Client: The target is an amino acid ABC transporter substrate-binding protein from Deinococcus: MGLGLRLVKMPSDELFAALNDDKIDIAMNNYAMTSTREKSIDFTSAYACSGVSIVSRVPNFNKNTDLAGKTIGASKGSIMLTYIEKLPFEKTVKVYDTNMALIQAASAGQVDATYAWTSMQSGLKKVLPIPLYWSPELWSSPAGMAVAGGNNSLKQSLNIYLARYLRTNDAVQLMKKYYGKDLRCGN

The starting design is a 66-residue minibinder: MTKEELRKAFAKLRRFQRRKEKDFAENFAKELEENGFIIKGIAVVVDDDDDDDITFVIKIEKKGDN

This is the structural model for those sequences.
């Protein structure tokens, strides 16, 4: 069996080059299926699905239209900011430099609400001293593993083993441990 | 909530997320090993500019394919 786990920081461009240069074979990333990364990399089928929830200090915001006329916070350059800006109703959008500043603003009531991935709910509940209300999921998004572009043989093999893994009790228990619920797509 | 309390909360959240990725990747690696793959290496990669961009990487060698 292989090597111990290491923590490494690097630009994501170097990661994709490492996949395409056969220096690594599989990359598992919560956000791997978004935007330009898909243009040079292939993805497996999803290992998890997570939606987006409205996050606020009050239990009043359960759907997008509940925020009409309200102040909504978002992090600069985030996919959530893009999503919020496209909402088809009047609102005020406040942009924050970091997720930390955004959560502080939401906790302090400086915005009426923000949007966050539901998969973050369990972790945030464990670390924040003030509880926040999380709406039901508004929609769901799949997350897959990345492989080198054009490596269809590995991609297909991984899809088979991933489907097998997702039927195991171990997979479900890990999801419950870290997310507080089963996040398998189609559940 | 003070700035220091928030900084500590986010540091704890990042460690929680990294442990999560580690556990999921190790569990999936076990499935691969049971099906003839050799796991050559495992690492957690964080983007320099995006703390939410956490990637878990695996290097494999299929058993018996040397």
């Amino acid at each position: 069996m292989g090597l111990g786990l290491r923590l490494v920081k690097m630009p994501s461009d170097e990661l994709f080059a490492a996949l395409n240069d056969d220096k690594i074979d599989i990359a598992m990333n919560n956000y791997a299926m978004t935007s330009t990364r898909e243009k040079s990399i292939d993805f497996t089928s999803a290992y998890a699905c997570s939606g987006v929830s409205i996050v606020s200090r009050v239990p009043n915001f359960n759907k997008n239209t509940d925020l009409a006329g309200k102040t909504i916070g978002a992090s600069k350059g985030s996919i959530m900011l893009t999503y919020i800006e496209k909402l088809p109703f009047e609102k005020t959008v406040k942009v924050y430099d970091t997720n930390m500043a955004l959560i502080q603003a939401a906790s302090a009531g400086q915005v009426d609400a923000t949007y966050a991935w539901t998969s973050m709910q369990s972790g945030l509940k464990k670390v924040l001293p003030i509880p926040l209300y999380w709406s039901p999921e508004l929609w769901s998004s799949p997350a897959g593993m990345a492989v080198a572009g054009g490596n269809n043989s590995l991609k297909q093999s991984l899809n088979i083993y991933l489907a097998r893994y997702l039927r195991t009790n171990d997979a479900v228990q890990l999801m419950k441990k870290y997310y507080g619920k089963d996040l398998r797509c189609g559940n | 909530m003070t700035k220091e309390e928030l900084r500590k909360a986010f540091a704890k959240l990042r460690r929680f997320q990294r442990r999560k990725e580690k556990d999921f990747a190790e569990n999936f690696a076990k499935e691969l090993e049971e099906n003839g793959f050799i796991i050559k290496g495992i690492a957690v990669v964080v983007d320099d500019d995006d703390d939410d961009d956490i990637t878990f990487v695996i290097k494999i060698e299929k058993k018996g394919d040397n």

What is the site like?

Consultant: The binder's long helix crosses target helices bearing Met100, Val127, Tyr161 and Tyr178. Its first strand pairs with the target's Arg6 to Met10, and its second with the target's Asp25 to Met28. All structures and binding effects here come from prediction, not laboratory measurement.

Client: In the first step, is Phe10Ile predicted to bind better than the start?

Consultant: No, comparably, so the start remains the running best. On the binder's helix, Phe10 touches the target's Asn99, Met100 and Ile103. Isoleucine reaches only Met100, which binder Leu13 now also meets, perhaps compensating.

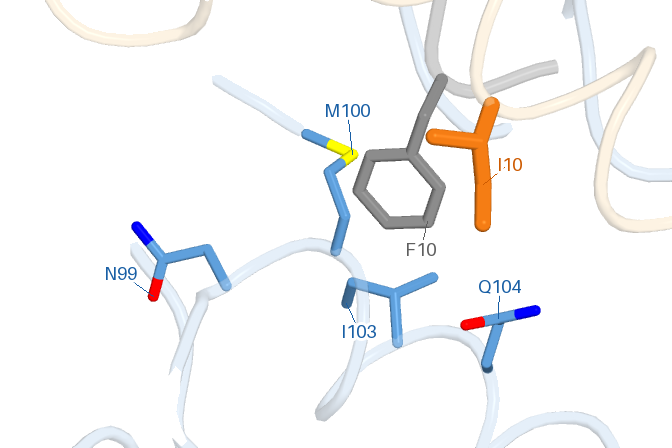
Phe10Ile, with the old side chain gray, the new one orange, and target residues Asn99, Met100, Ile103 and Gln104 blue. Each close-up shows one of several predicted models, with close polar atoms joined by dashes; the description keeps to bonds found in a majority of the models.

Client: How does Ile39Ser affect affinity?

Consultant: Negatively, in the prediction. Neither side chain at this binder loop position touches the target steadily, but binder Val44 loses a backbone hydrogen bond to target Arg6. Isoleucine may help hold the binder's fold together.

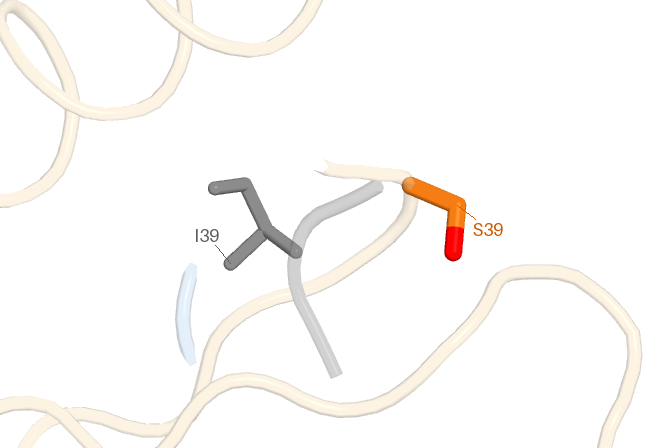
Ile39Ser, with the old binder laid onto the new pose and no target residue nearby.

Client: Does Glu21Gln improve recognition of the target?

Consultant: Yes, it is predicted to, and it becomes the running best. The helix's Glu21 hydrogen-bonds to target Asn30, whereas glutamine only grazes target Met28, Asn29 and Asn30. Those contacts don't explain the gain, though a neutral amide may be easier to bury than a charge.

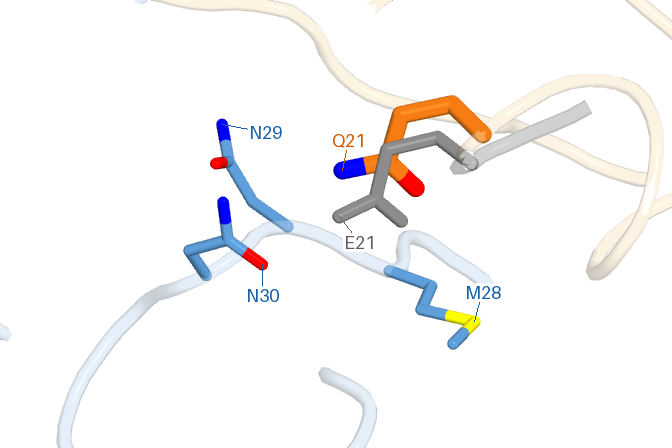
Glu21Gln beside target Met28, Asn29 and Asn30.

Client: Is binding lost with Asp48Ala?

Consultant: No, predicted binding improves, so it is carried forward alongside Gln21. Just past the binder's first strand, alanine keeps aspartate's contacts with target Met10 and Pro11 and adds a backbone hydrogen bond to Met10. A small, uncharged residue probably lets the strand pairing extend.

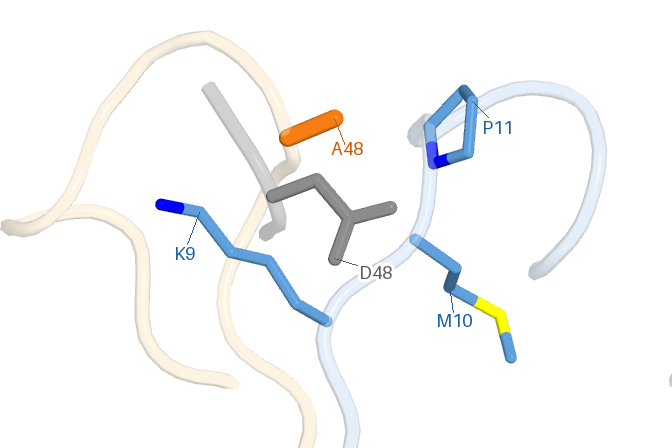
Asp48Ala near target Lys9, Met10 and Pro11, with the old binder laid onto the new pose.

Client: Is Lys12Phe/Asp51Lys/Lys62Met stronger or weaker than the running best?

Consultant: It is predicted weaker. On the helix, Phe12 rests against target Lys126 and Val127, where lysine only brushed Val127. In the binder's loops, Lys51 forfeits aspartate's salt bridge to target Lys9, and position 62 stays out of steady contact. The lost bridge is a plausible cause, but no mutation is isolated.

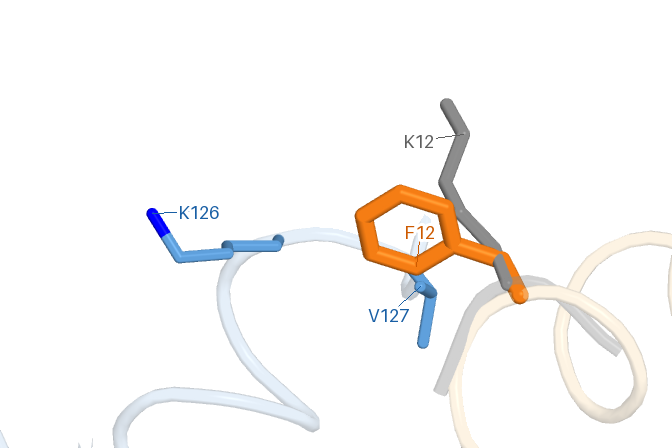
Lys12Phe beside target Lys126 and Val127.

Client: Does Arg19Phe/Glu31Trp/Ile58Gln undermine the running best?

Consultant: Yes, severely, by the prediction. Beforehand, the helix's Arg19 and Glu31 touch target Tyr178 and Tyr165 respectively, and Ile58 on the second strand lies against target Ile26. The variant cannot be placed reliably, so its contacts offer no explanation.

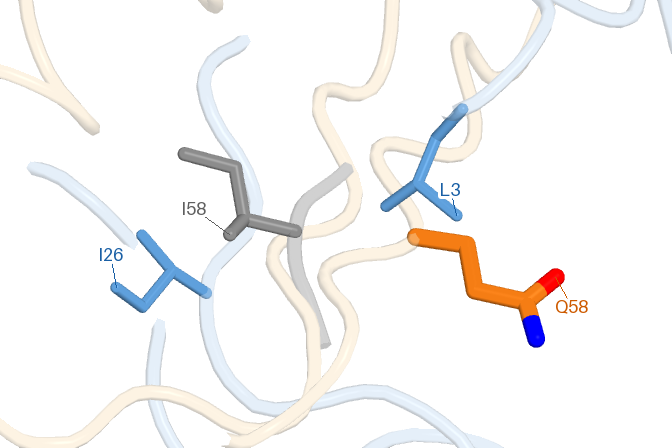
Ile58Gln near target Leu3 and Ile26, with the variant laid onto the earlier design's pose.

Client: Is Lys20Leu predicted to be the better binder?

Consultant: No, it is predicted worse. Both side chains at this helix position meet target Tyr178 and Tyr179, although neighboring binder Gln21 loses touch with target Asn30. Lysine's long, flexible chain and positive charge may suit the aromatic rings better.

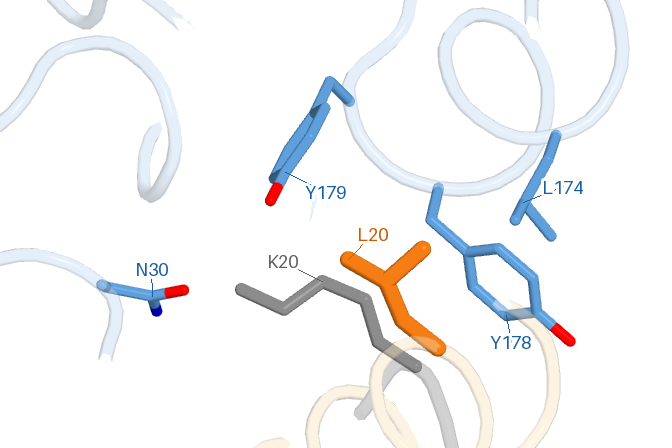
Lys20Leu among target Asn30, Leu174, Tyr178 and Tyr179.

Client: What is the effect of Phe28Arg on affinity?

Consultant: Strongly negative, as modelled. The helix's Phe28 nestles among the target's Met145, Leu158, Tyr161, Leu162 and Tyr165. Arginine hydrogen-bonds to Tyr161 but loses both leucines and Tyr165. This hydrophobic pocket appears to need filling, and a charged chain does that poorly.

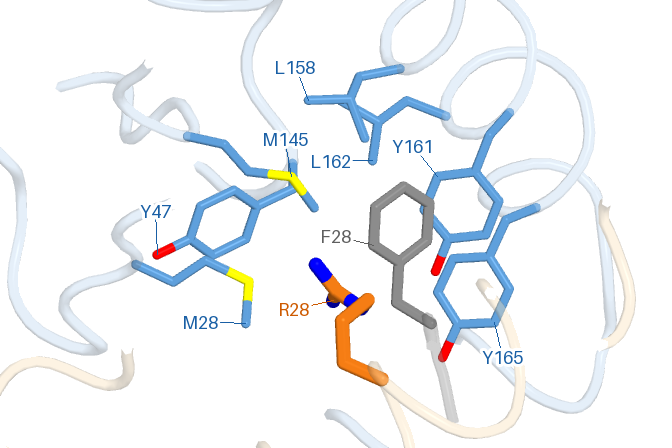
Phe28Arg with target Met145, Leu158, Tyr161, Leu162 and Tyr165.

Client: Does Phe16Tyr improve recognition?

Consultant: No, predicted recognition worsens. The helix's Phe16 touches target Gly123, Lys126 and Tyr178. Tyrosine loses Tyr178, and binder Asp23 loses its salt bridge to target Lys177. The added hydroxyl may be hard to accommodate.

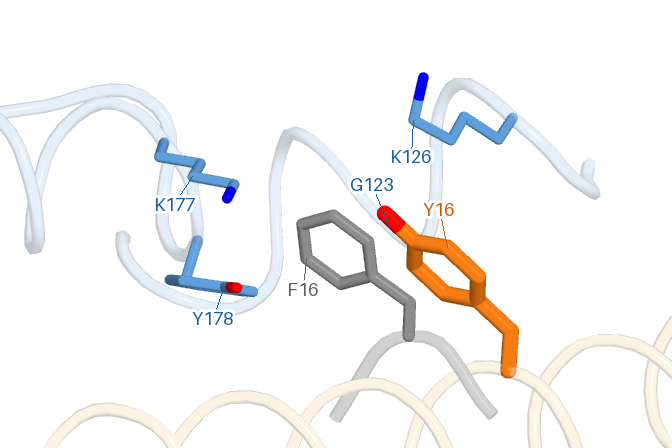
Phe16Tyr near target Gly123, Lys126, Lys177 and Tyr178.

Client: Is binding lost with Arg19Phe/Lys22Asn/Ile60Arg?

Consultant: Yes, predicted binding falls sharply. In the running best, the helix's Arg19 and Lys22 meet target Tyr178 and Leu5 respectively, and the second strand's Ile60 meets target Asp25. No dependable complex emerges for the variant. Arg19Phe recurs from the earlier unplaceable design, making it a suspect, but it never appears alone.

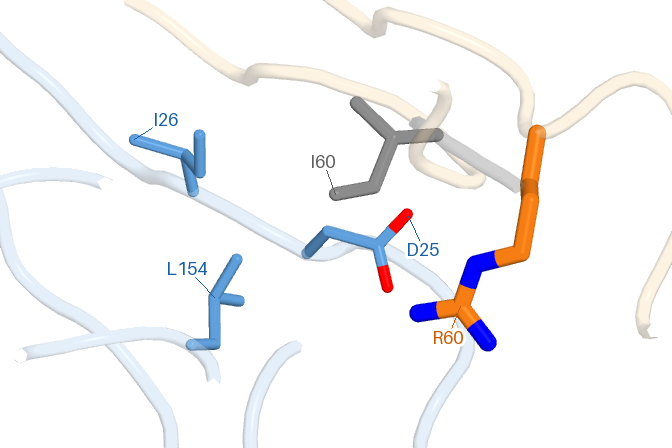
Ile60Arg near target Asp25, Ile26 and Leu154.

Client: Is Phe16His stronger or weaker than the running best?

Consultant: Weaker, according to the prediction. Histidine loses phenylalanine's contact with target Gly123 and only skims Lys126 and Tyr178. As with tyrosine, binder Asp23 loses its bridge to target Lys177, suggesting that polar rings fit poorly here.

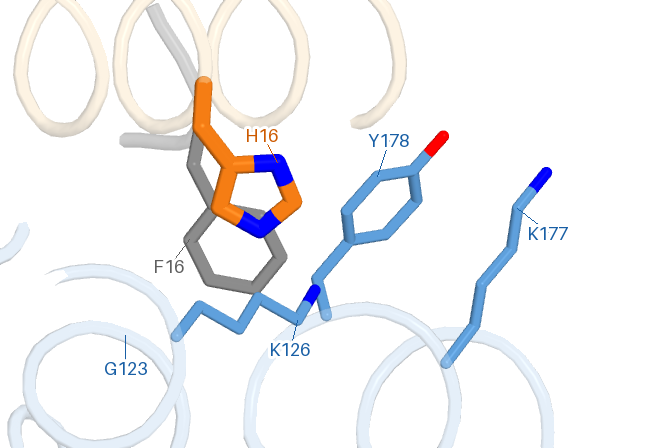
Phe16His near target Gly123, Lys126, Lys177 and Tyr178.

Client: Does Phe28Met undermine what the running best does well?

Consultant: Yes, the predicted loss is large. Of the target pocket surrounding phenylalanine, methionine retains only Met145. Hydrophobicity alone seems insufficient, and the ring's breadth and rigidity probably matter.

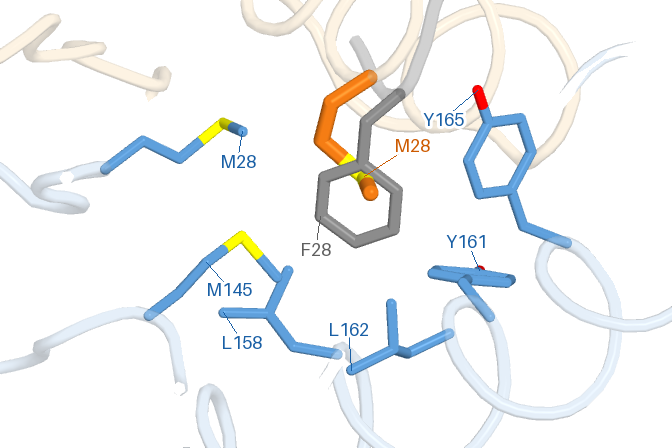
Phe28Met with target Met145, Leu158, Tyr161, Leu162 and Tyr165.

Client: Is Phe24Ser/Phe56Ala/Ile60Leu predicted to bind better?

Consultant: Yes, and all three mutations join the running best. The helix's Phe24 contacts target Met28, Leu174, Met175 and Tyr179, while serine just brushes Met28 and Leu174. On the second strand, Ala56 gives up target Leu5 but keeps the backbone pairing with target Met28, and Leu60 holds target Asp25 as isoleucine did. Binder Lys30 gains a salt bridge to target Asp170. Removing bulk may relieve crowding, but the credit cannot be divided.

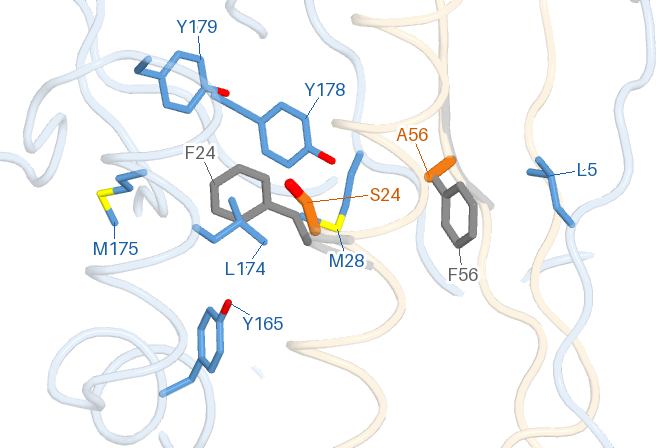
Phe24Ser/Phe56Ala near target Leu5, Met28, Leu174, Met175 and Tyr179.

Client: How does Ile39Val affect affinity?

Consultant: The predicted effect is essentially null, so Ile39 stays. Valine touches target Leu3, where isoleucine had no steady partner. Set against serine's result, this suggests that the binder's loop prefers a hydrophobic residue.

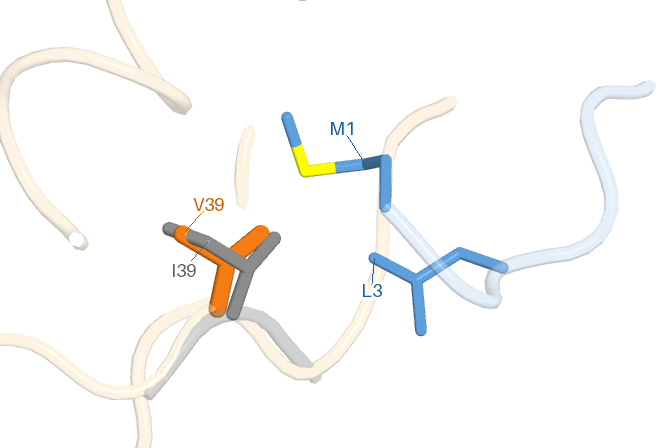
Ile39Val near target Met1 and Leu3.

Client: Does Gln21Glu/Ala56Ile/Leu60Ser improve recognition?

Consultant: No, predicted recognition is far worse. In the running best, Gln21 hydrogen-bonds to the backbone of target Met28 and touches Asn30. Glutamate loses both and merely grazes target Tyr179. Binder Ile56 and Ser60 keep their backbone bonds, but serine no longer rests against target Asp25. This fits the earlier preference for glutamine, though any of the mutations could contribute.

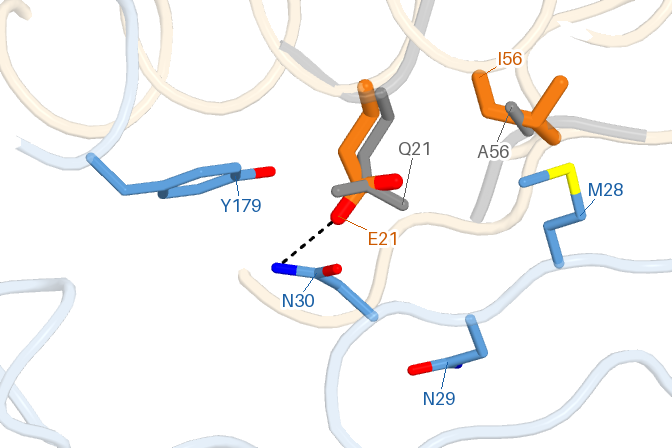
Gln21Glu/Ala56Ile near target Met28, Asn29, Asn30 and Tyr179.

Client: Is binding lost with Ile58Val?

Consultant: No, it is predicted to be preserved, without a gain, so Ile58 stays. Both residues pair through their backbone with target Asp25 and Ile26 and lean on Ile26. Either branched side chain seems to suit this strand.

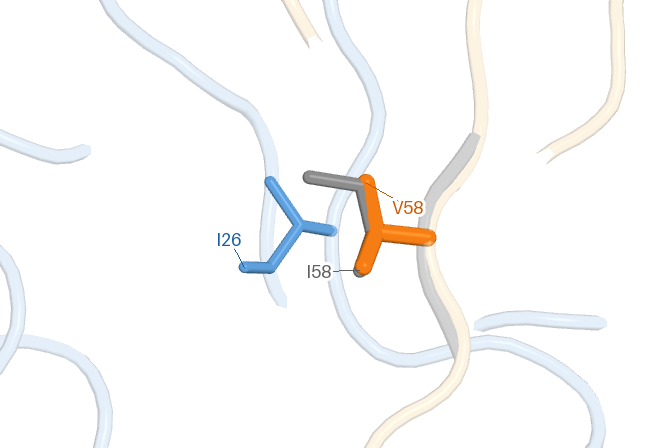
Ile58Val beside target Ile26.

Client: Is Phe16Leu stronger or weaker than the running best?

Consultant: Neither, it is predicted about on par, and Phe16 stays. Leucine loses target Gly123 and Lys126 but keeps Tyr178. Given tyrosine and histidine, a nonpolar side chain against Tyr178 appears more important than a ring.

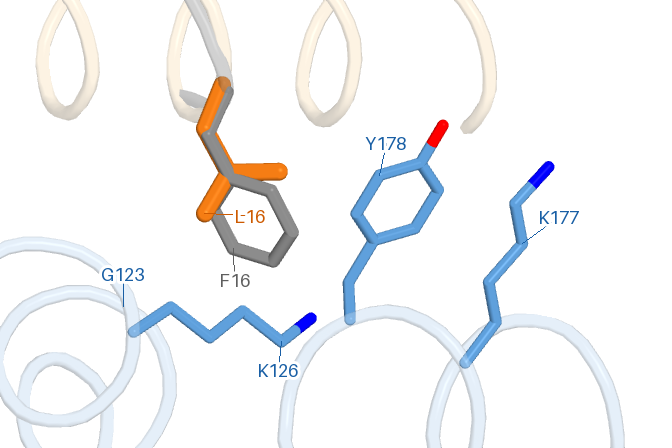
Phe16Leu near target Gly123, Lys126, Lys177 and Tyr178.

Client: Does Leu13Glu/Asp23Ser/Lys62His undermine the running best?

Consultant: Yes, predicted binding declines. On the helix, Glu13 gains a salt bridge to target Lys126 but loses leucine's contact with Leu124. Ser23 surrenders aspartate's bridge to target Lys177 and hydrogen bond to Tyr178. The loop's His62 hydrogen-bonds to target Asp25, which lysine only grazed. The losses apparently outweigh the new bonds, with no single mutation identifiable as the cause.

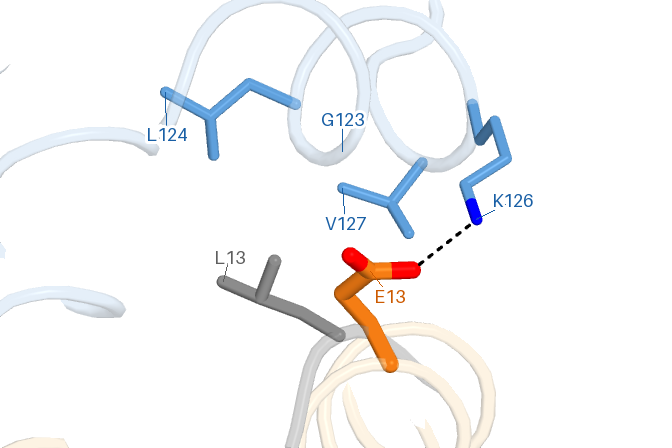
Leu13Glu near target Gly123, Leu124, Lys126 and Val127.

Client: Which design is best overall?

Consultant: The one carrying Glu21Gln/Phe24Ser/Asp48Ala/Phe56Ala/Ile60Leu, which is predicted to bind far better than the start, with a confidently modelled interface.

Its sequence is: MTKEELRKAFAKLRRFQRRKQKDSAENFAKELEENGFIIKGIAVVVDADDDDDITAVIKLEKKGDN

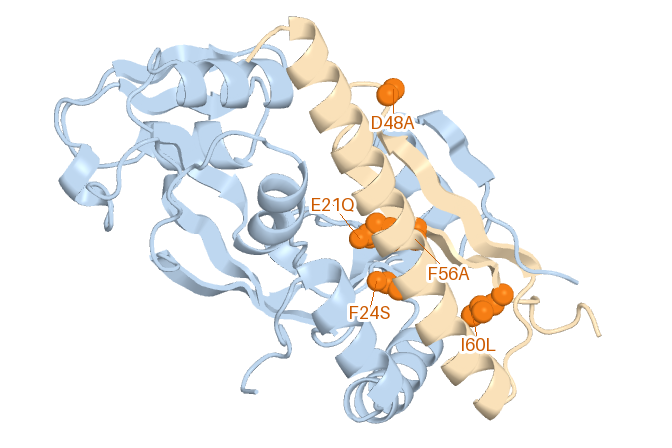
The final complex, with the target pale blue, the binder pale orange and side chains that differ from the start as orange spheres.

Client: What does this target want from a binder?

Consultant: The predictions favor a helix anchored by Phe28 in the pocket around target Leu158, Leu162 and Tyr165. Against target Tyr178, they favor a nonpolar residue at binder position 16 and lysine at 20. Both binder strands should keep their backbone pairing, with glutamine at 21 beside target Met28 and alanine at 48 beside target Met10. Binder positions 10, 39 and 58 tolerate the hydrophobic swaps tried.

Evidence from combined mutations is less certain, but it supports small residues at binder positions 24 and 56 together with Leu60, and keeping Leu13, Arg19, Asp23 and Asp51. The predictions argue against arginine or methionine at binder position 28, polar rings at 16, serine at 39, and acidic side chains at 21 and 48.